# Designing a nanobody against a Vibrio tetratricopeptide repeat protein

Target, a tetratricopeptide repeat protein from Vibrio (possibly one domain of it): MKRALSNKHQFWALHVVATSKQYIGDYDEATSVFIQSQAFATELYLSFSYQHLGKLYVEQGRLKEAESLFNTALNIRKKYDKPLLKASTLKALEGLNALREHGTRSADEP

Starting nanobody, numbered sequentially rather than by an antibody scheme: QVQLQESGGGLVQPGGSLRLSCAASGRIFSIYFMSWFRQAPGKEREFVATAVSIGGRTFYADSVQGRFTVSRDNAKNTVYLQMNSLKPEDTAVYYCAIDASTSSGTIERYWGQGTQVTVSS

Structure prediction before any mutation:
């Protein structure tokens, strides 16, 4: 007899798989699974997906795109008045901005 | 004010093929993801396929791997879903979703209205 998982459980199950792939550097699979999880996400849960996609983009050197992903997560977290989640996203943006300041010439290599 | 125009759905026999299109128009900045989702009656919405801007990567749900192909035409801001070897379990409303940056530098997700695909013997 098959059982349907709730949307909440399906989202977090995929999110855990995606973060595990991210941790081992399998960025393609992590990206795929984060996007797949969005099928089950509330708006607040989308903020987790966007923040982790942002981290993947940072790890791949796509800092401008990562900023857009983090800002989207931050706006959602502000909308839902989640101070701990907001703080996490602000810290990610702080780290991103530090990378941009120290690596402003990183795009000069062919 | 991005608008999505979906087309290509319909009724097809098992083993048949359909090609879905989703064209994005309006003020479009950077497109991050162009995805297909589907929802069968009485079931939760599920992921089908996505085309990601980084590296031109495509990803598929296990249930459609090898049968469906997602592609994009960046000049036309259009995503396609070629569906081959269709099965009755592929019957669903198929939704296009596009994640694109706004003028404020955040990302907005845009949804199509959906197109019905019915696979019936």
């Amino acid at each position: 007899m098959k059982r349907a998982l709730s949307n909440k459980h399906q989202f977090w199950a995929l999110h855990v798989v995606a973060t595990s792939k991210q941790y081992i550097g399998d960025y393609d699979e992590a990206t795929s699974v984060f996007i797949q999880s969005q099928a089950f996400a509330t708006e607040l849960y989308l903020s987790f997906s966007y923040q982790h996609l942002g981290k993947l983009y940072v790890e791949q050197g796509r800092l401008k795109e990562a900023e857009s992903l983090f800002n989207t997560a931050l706006n959602i977290r502000k909308k839902y008045d989640k101070p701990l989640l907001k703080a996490s996203t602000l810290k990610a943006l702080e780290g991103l901005n530090a990378l941009r300041e120290h690596g402003t010439r990183s795009a000069d290599e062919p | 004010q991005v608008q999505l125009q979906e087309s290509g759905g319909g009724l097809v026999q098992p083993g048949g093929s359909l090609r879905l299109s989703c064209a994005a128009s309006g003020r479009i900045f950077s497109i991050y993801f162009m995805s297909w989702f589907r929802q069968a009656p009485g079931k939760e919405r599920e992921f089908v396929a996505t085309a990601v801007s980084i590296g031109g990567r495509t990803f598929y749900a296990d249930s459609v791997q090898g049968r469906f192909t997602v592609s994009r035409d960046n000049a036309k801001n259009t995503v396609y879903l070629q569906m081959n070897s269709l099965k009755p379990e592929d019957t669903a409303v198929y939704y296009c979703a596009i994640d694109a940056s706004t003028s404020s530098g955040t990302i907005e997700r845009y949804w199509g209205q959906g197109t019905q695909v019915t696979v019936s013997s």

All structures and binding outcomes here were computed, not measured.

## 1. Position 52

The first mutant had alanine in place of Val52, a CDR2 residue that only grazed the target's Thr31, Ile35 and Tyr57. It was predicted to bind far worse than the parent sequence and had no reliable binding pose. Such light contacts hardly explain this, though valine may have supported the loop's shape.

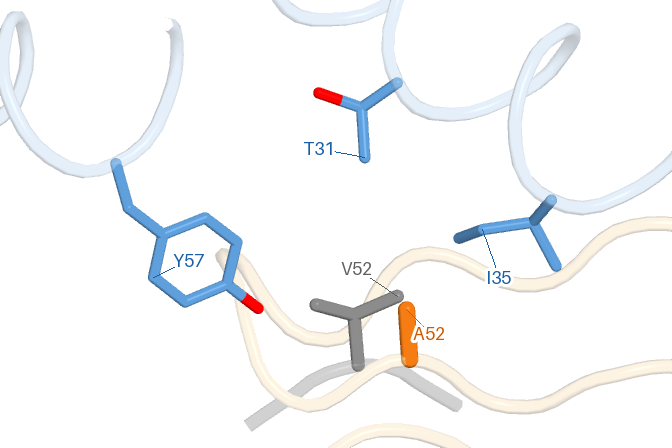
Alanine (orange) in place of Val52 (gray), with the target's Thr31, Ile35 and Tyr57 (blue). These views use one predicted model apiece and draw its polar contacts as dashes; the description keeps to bonds found in a majority of the models.

## 2. Position 105

Glutamine went in place of Gly105 in CDR3, whose backbone hydrogen-bonded to the target's Ser68. The mutant underperformed badly in silico, and its placement was uncertain. Glycine may have allowed a close approach or backbone bend that glutamine could not.

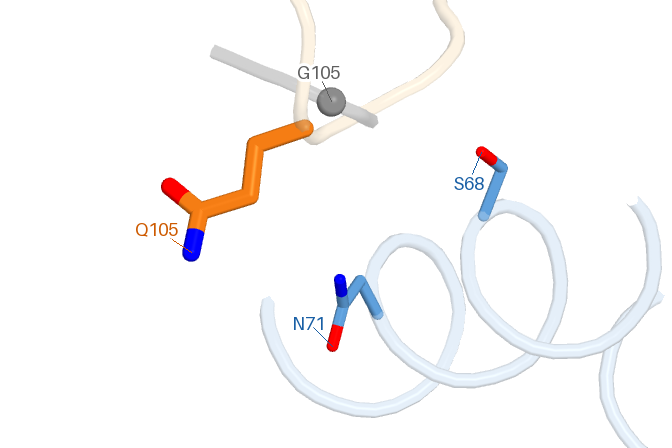
Glutamine in place of Gly105, with the target's Ser68 and Asn71.

## 3. Positions 54 and 107

This mutant carried valine in place of Ile54 (CDR2) and leucine in place of Ile107 (CDR3). Ile54 had rested against the target's Tyr57 and Arg62. Ile107 had touched the target's Ser68, Leu69 and Thr72, with a backbone hydrogen bond to Thr72.

The pair was predicted to bind better and became the parent sequence. Val54 added contact with the target's Glu65, while Leu107 kept the backbone bond and lay against Ser68. Reshaping these hydrophobic side chains may have improved the fit, but this mutant alone could not apportion the credit.

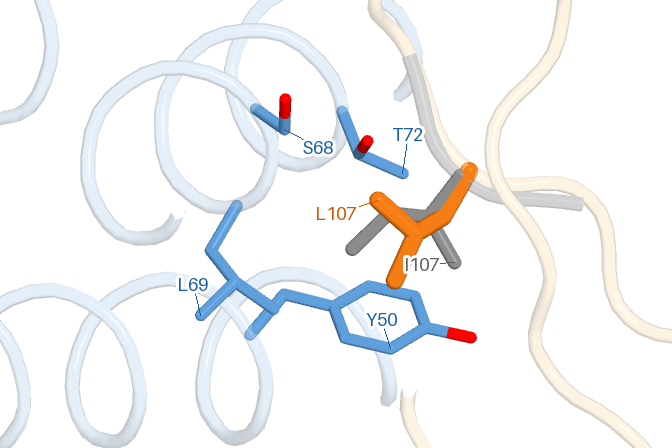
Leucine in place of Ile107, with the target's Tyr50, Ser68, Leu69 and Thr72.

## 4. Positions 32 and 106

Asparagine was put in place of both Tyr32 (CDR1) and Thr106 (CDR3). The tyrosine had touched the target's Glu65, Ser68 and Leu69 and hydrogen-bonded to Ser68; the threonine had met the target's Asn71 and Thr72. Predicted binding was far worse, with no dependable pose. Either change, or both, could have been responsible.

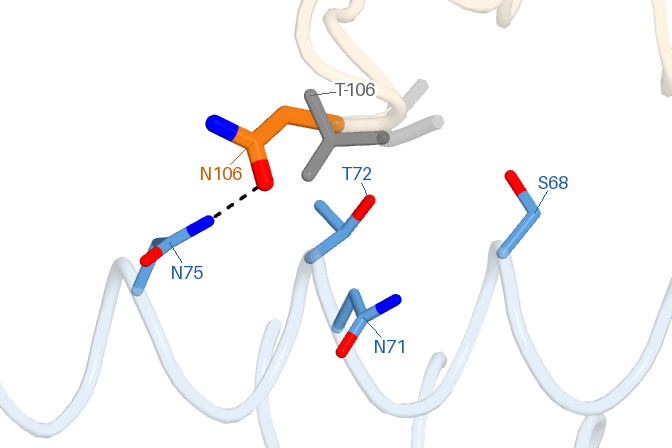
Asparagine in place of Thr106, with the target's Ser68, Asn71, Thr72 and Asn75.

## 5. Positions 59 and 105

Here asparagine stood in place of Phe59 (CDR2), which lay against the target's Asp28 and Ser32, and lysine in place of Gly105, the backbone partner of the target's Ser68. In silico, the mutant underperformed by a wide margin and could not be placed with confidence. Losing the ring, crowding the glycine site, or both might explain it.

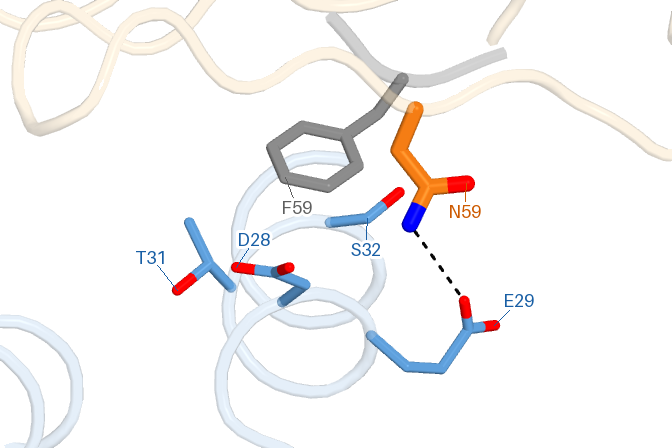
Asparagine in place of Phe59, with the target's Asp28, Glu29, Thr31 and Ser32.

## 6. Position 54

Threonine went in place of Val54, which nestled against the target's Tyr57, Arg62 and Glu65. This mutant was predicted to bind worse. Threonine, shaped like valine but polar, hydrogen-bonded to Arg62 and Glu65 and lost the Tyr57 contact. Bonds to charged groups that water already solvates well probably did not repay the lost packing.

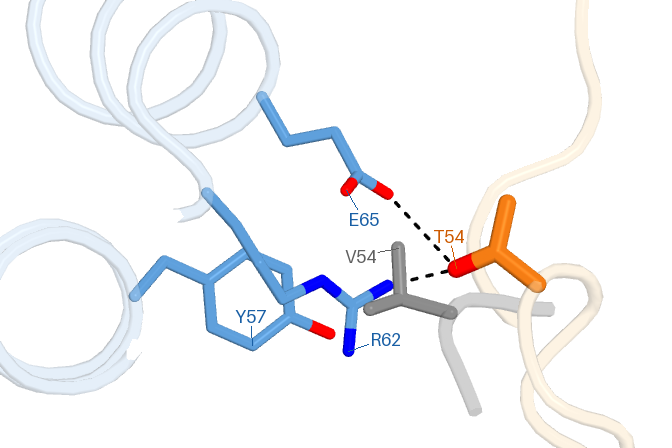
Threonine in place of Val54, with the target's Tyr57, Arg62 and Glu65.

## 7. Position 105

Phenylalanine was tried in place of Gly105, whose backbone bonded to the target's Ser68. The mutant underperformed severely in silico, leaving no trustworthy pose. A nonpolar ring did no more to suit the site than polar glutamine, suggesting a problem of room or backbone geometry.

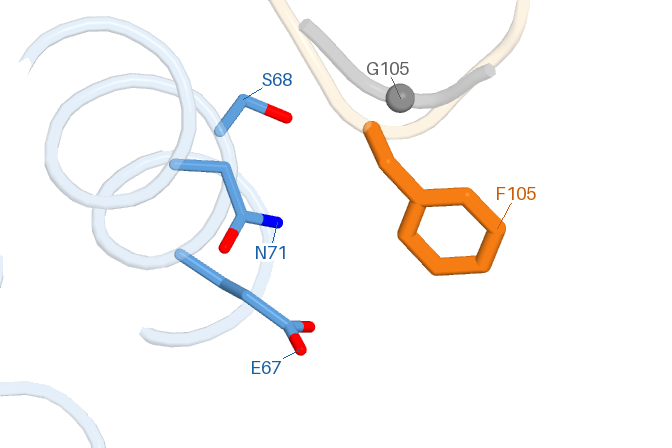
Phenylalanine in place of Gly105, with the target's Glu67, Ser68 and Asn71.

## 8. Position 33

The change was isoleucine in place of Phe33, a CDR1 residue lying across the target's Ile35, Leu53 and Leu69. Binding was predicted to be far worse, and no convincing complex emerged. Isoleucine is also hydrophobic, but probably lacked the reach and flat face to cover this patch.

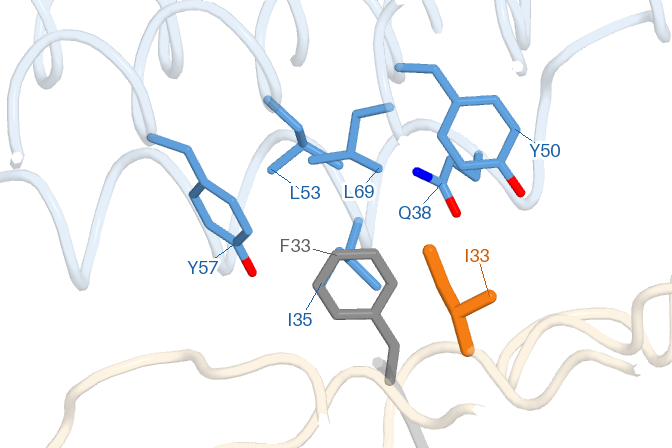
Isoleucine in place of Phe33, with target residues including Ile35, Leu53 and Leu69.

## 9. Position 109

Asparagine went in place of Arg109 in CDR3, which hydrogen-bonded to the target's Gln38. The result greatly underperformed in silico, with its position on the target unresolved. Asparagine can donate hydrogen bonds, but it is uncharged and was perhaps too short here.

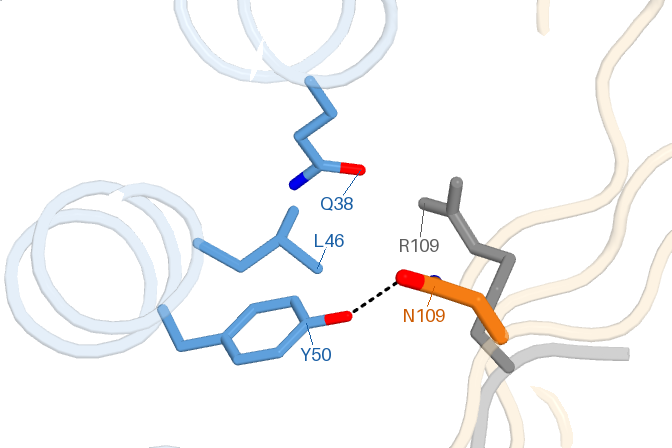
Asparagine in place of Arg109, with the target's Gln38, Leu46 and Tyr50.

## 10. Position 57

This mutant had lysine in place of the binder's Arg57 (CDR2), which leaned on the target's Asp28 and formed a salt bridge with it. It outperformed the parent sequence in silico and replaced it. Lysine kept the positive charge and the same interactions, so the contacts did not explain the gain.

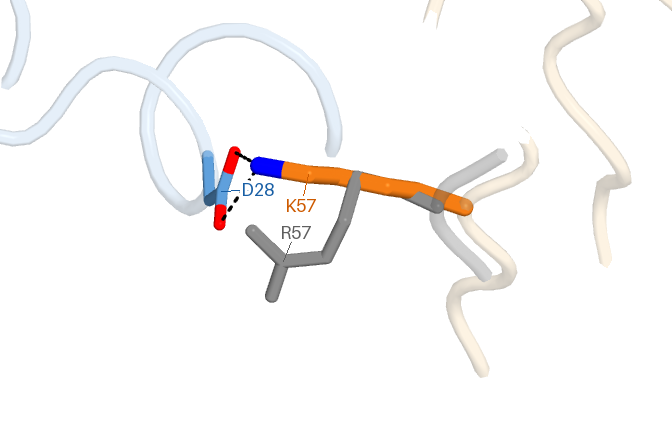
Lysine in place of Arg57, with the target's Asp28.

## 11. Position 107

Phenylalanine stood in place of Leu107, which in the current parent sequence touched the target's Leu69 and Thr72 and bonded to Thr72 through its backbone. The mutant was predicted to bind much worse and found no credible pose. The ring may have been too bulky for a site that accepted leucine and isoleucine.

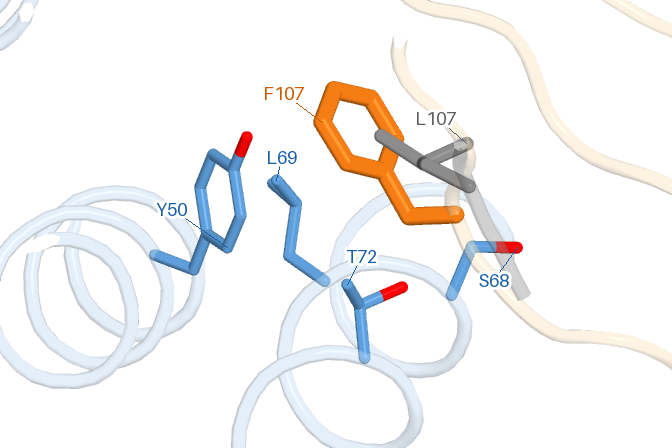
Phenylalanine in place of Leu107, with the target's Tyr50, Ser68, Leu69 and Thr72.

## 12. Position 54

Isoleucine returned in place of Val54, the neighbor of the target's Tyr57, Arg62 and Glu65. The mutant underperformed in silico. Isoleucine touched the same residues, and the binder's Tyr32 and Glu44 gained contact with the target's Leu69 and Asn7, respectively, so the contacts did not account for the decline. The comparison did suggest that valine had contributed to the gain in mutant 3.

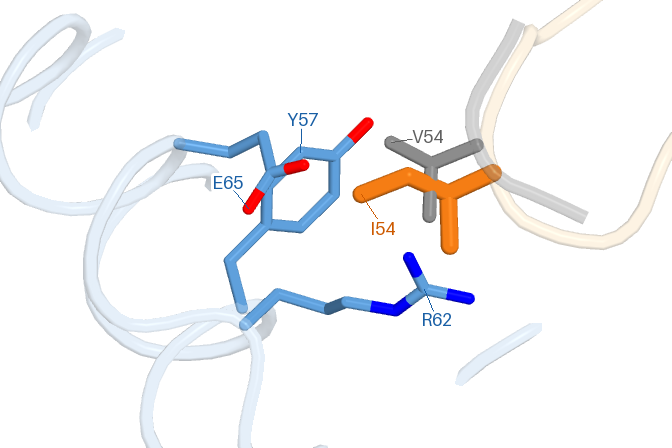
Isoleucine in place of Val54, with the target's Tyr57, Arg62 and Glu65.

## 13. Position 32

Arginine was put in place of Tyr32, which lay against the target's Glu65 and Ser68 and hydrogen-bonded to the serine. The mutant was predicted to bind better, and the change was carried forward.

Arg32 only brushed those residues. Elsewhere, the binder's Glu44 gained a hydrogen bond to the target's Gln10, while its Thr106 and Leu107 lost packing against the target's Thr72 and Leu69, respectively. A positive charge near Glu65 may have helped, though no salt bridge appeared and the cause remained unclear.

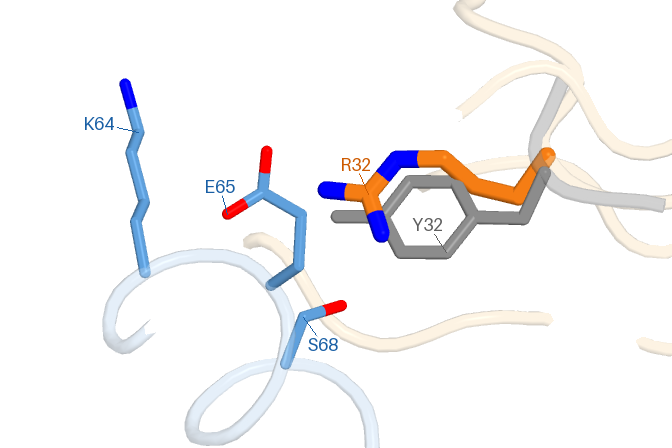
Arginine in place of Tyr32, with the target's Lys64, Glu65 and Ser68.

## 14. Position 107

Threonine went in place of Leu107, which touched the target's Thr72 and bonded to it through the backbone. In silico this mutant underperformed heavily, and its pose was unreliable. Together with the phenylalanine result, this suggested a need for a medium-sized aliphatic side chain.

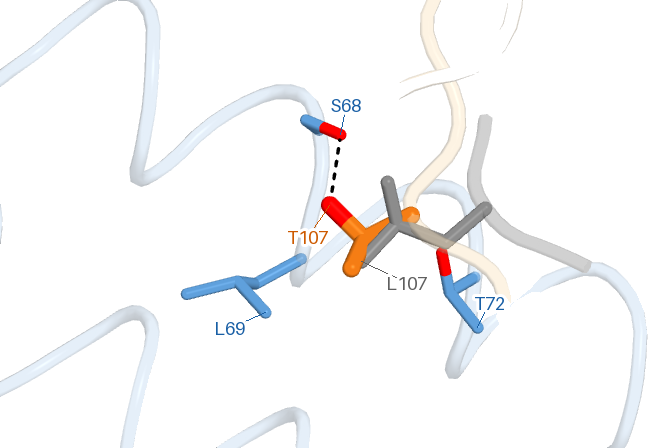
Threonine in place of Leu107, with the target's Ser68, Leu69 and Thr72.

## 15. Position 105

Lysine was tried alone in place of Gly105, still hydrogen-bonded through its backbone to the target's Ser68. The prediction was for far worse binding, without a settled pose. Lysine might therefore have sufficed to cause the loss in mutant 5, which said little about Phe59.

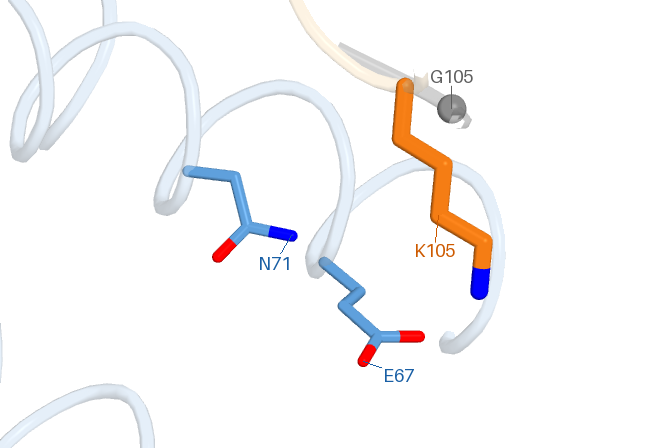
Lysine in place of Gly105, with the target's Glu67 and Asn71.

## 16. Position 50

Serine went in place of Thr50, a CDR2 residue resting against the target's Ile35. This mutant outperformed in silico and became the parent sequence. Serine kept the contact despite lacking threonine's methyl group; it may have eased crowding, but the contacts gave no clear reason.

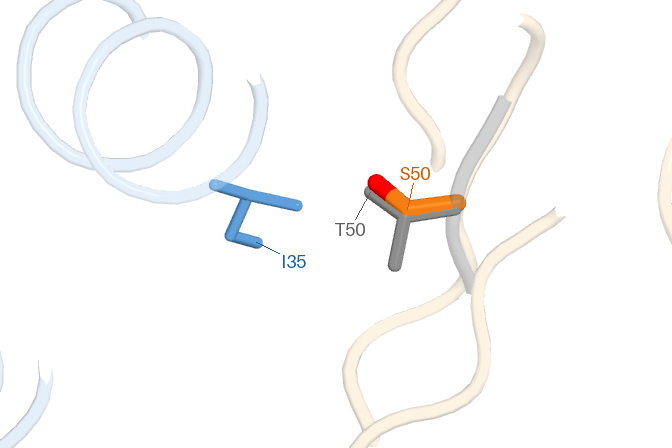
Serine in place of Thr50, with the target's Ile35.

## 17. Position 59

Arginine stood in place of Phe59, whose ring covered the target's Asp28, Thr31 and Ser32. The mutant was predicted to bind far worse and could not be positioned reliably. Despite the nearby acidic residue, a flat ring apparently suited this helix surface better than a flexible cation.

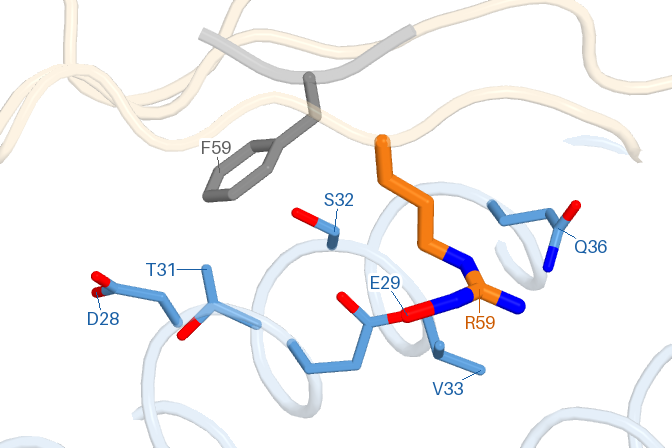
Arginine in place of Phe59, with target residues including Asp28, Thr31 and Ser32.

## 18. Positions 33 and 55

This mutant combined serine in place of Phe33, which contacted the target's Ile35, Leu53, Tyr57 and Leu69, with arginine in place of Gly55 (CDR2), which skimmed the target's Arg62. It underperformed drastically in silico, with no well-defined complex. Losing the ring was a plausible cause, given mutant 8, but so was charge repulsion from Arg62.

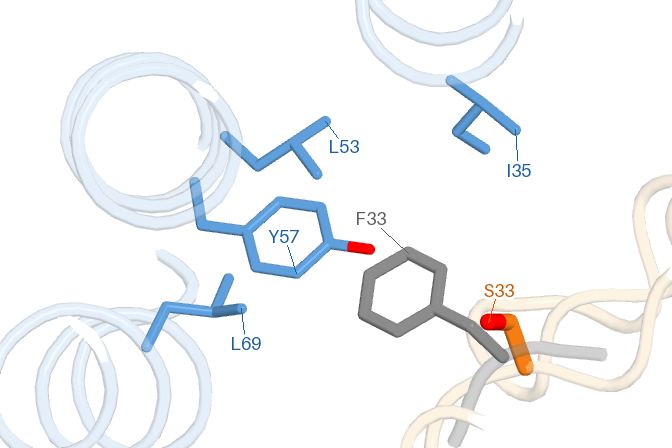
Serine in place of Phe33, laid onto the earlier design's pose, with the target's Ile35, Leu53, Tyr57 and Leu69.

## The best design

Mutant 16 was the best overall, with a confidently modelled interface, and was predicted to bind far better than the starting nanobody. It carried Arg32, Ser50, Val54, Lys57 and Leu107.

Final sequence: QVQLQESGGGLVQPGGSLRLSCAASGRIFSIRFMSWFRQAPGKEREFVASAVSVGGKTFYADSVQGRFTVSRDNAKNTVYLQMNSLKPEDTAVYYCAIDASTSSGTLERYWGQGTQVTVSS

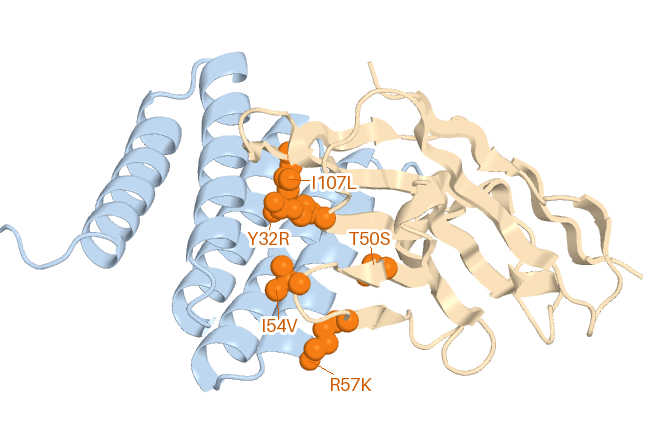
The whole final complex, with the target pale blue, the binder pale orange and side chains that differ from the start as orange spheres.

## What this target wants from a binder

The predictions favored aromatic rings at binder positions 33, over the target's hydrophobic Ile35, Leu53 and Leu69, and 59, over its Asp28, Thr31 and Ser32. They favored valine at 52 and 54, small serine at 50, lysine at 57 facing the target's Asp28, and arginine at 32 and 109, the latter reaching the target's Gln38. In CDR3, Gly105 and an aliphatic Leu107 supplied backbone hydrogen bonds to the target's Ser68 and Thr72.

The binder's Phe37, Glu44, Arg45, Phe47 and Asp99 also contributed to the modelled interface but were never varied.

The predictions argued against large side chains at 105, an aromatic or small polar residue at 107, threonine or isoleucine at 54, shorter side chains at 52 or 109, and giving up either ring at 33 or 59.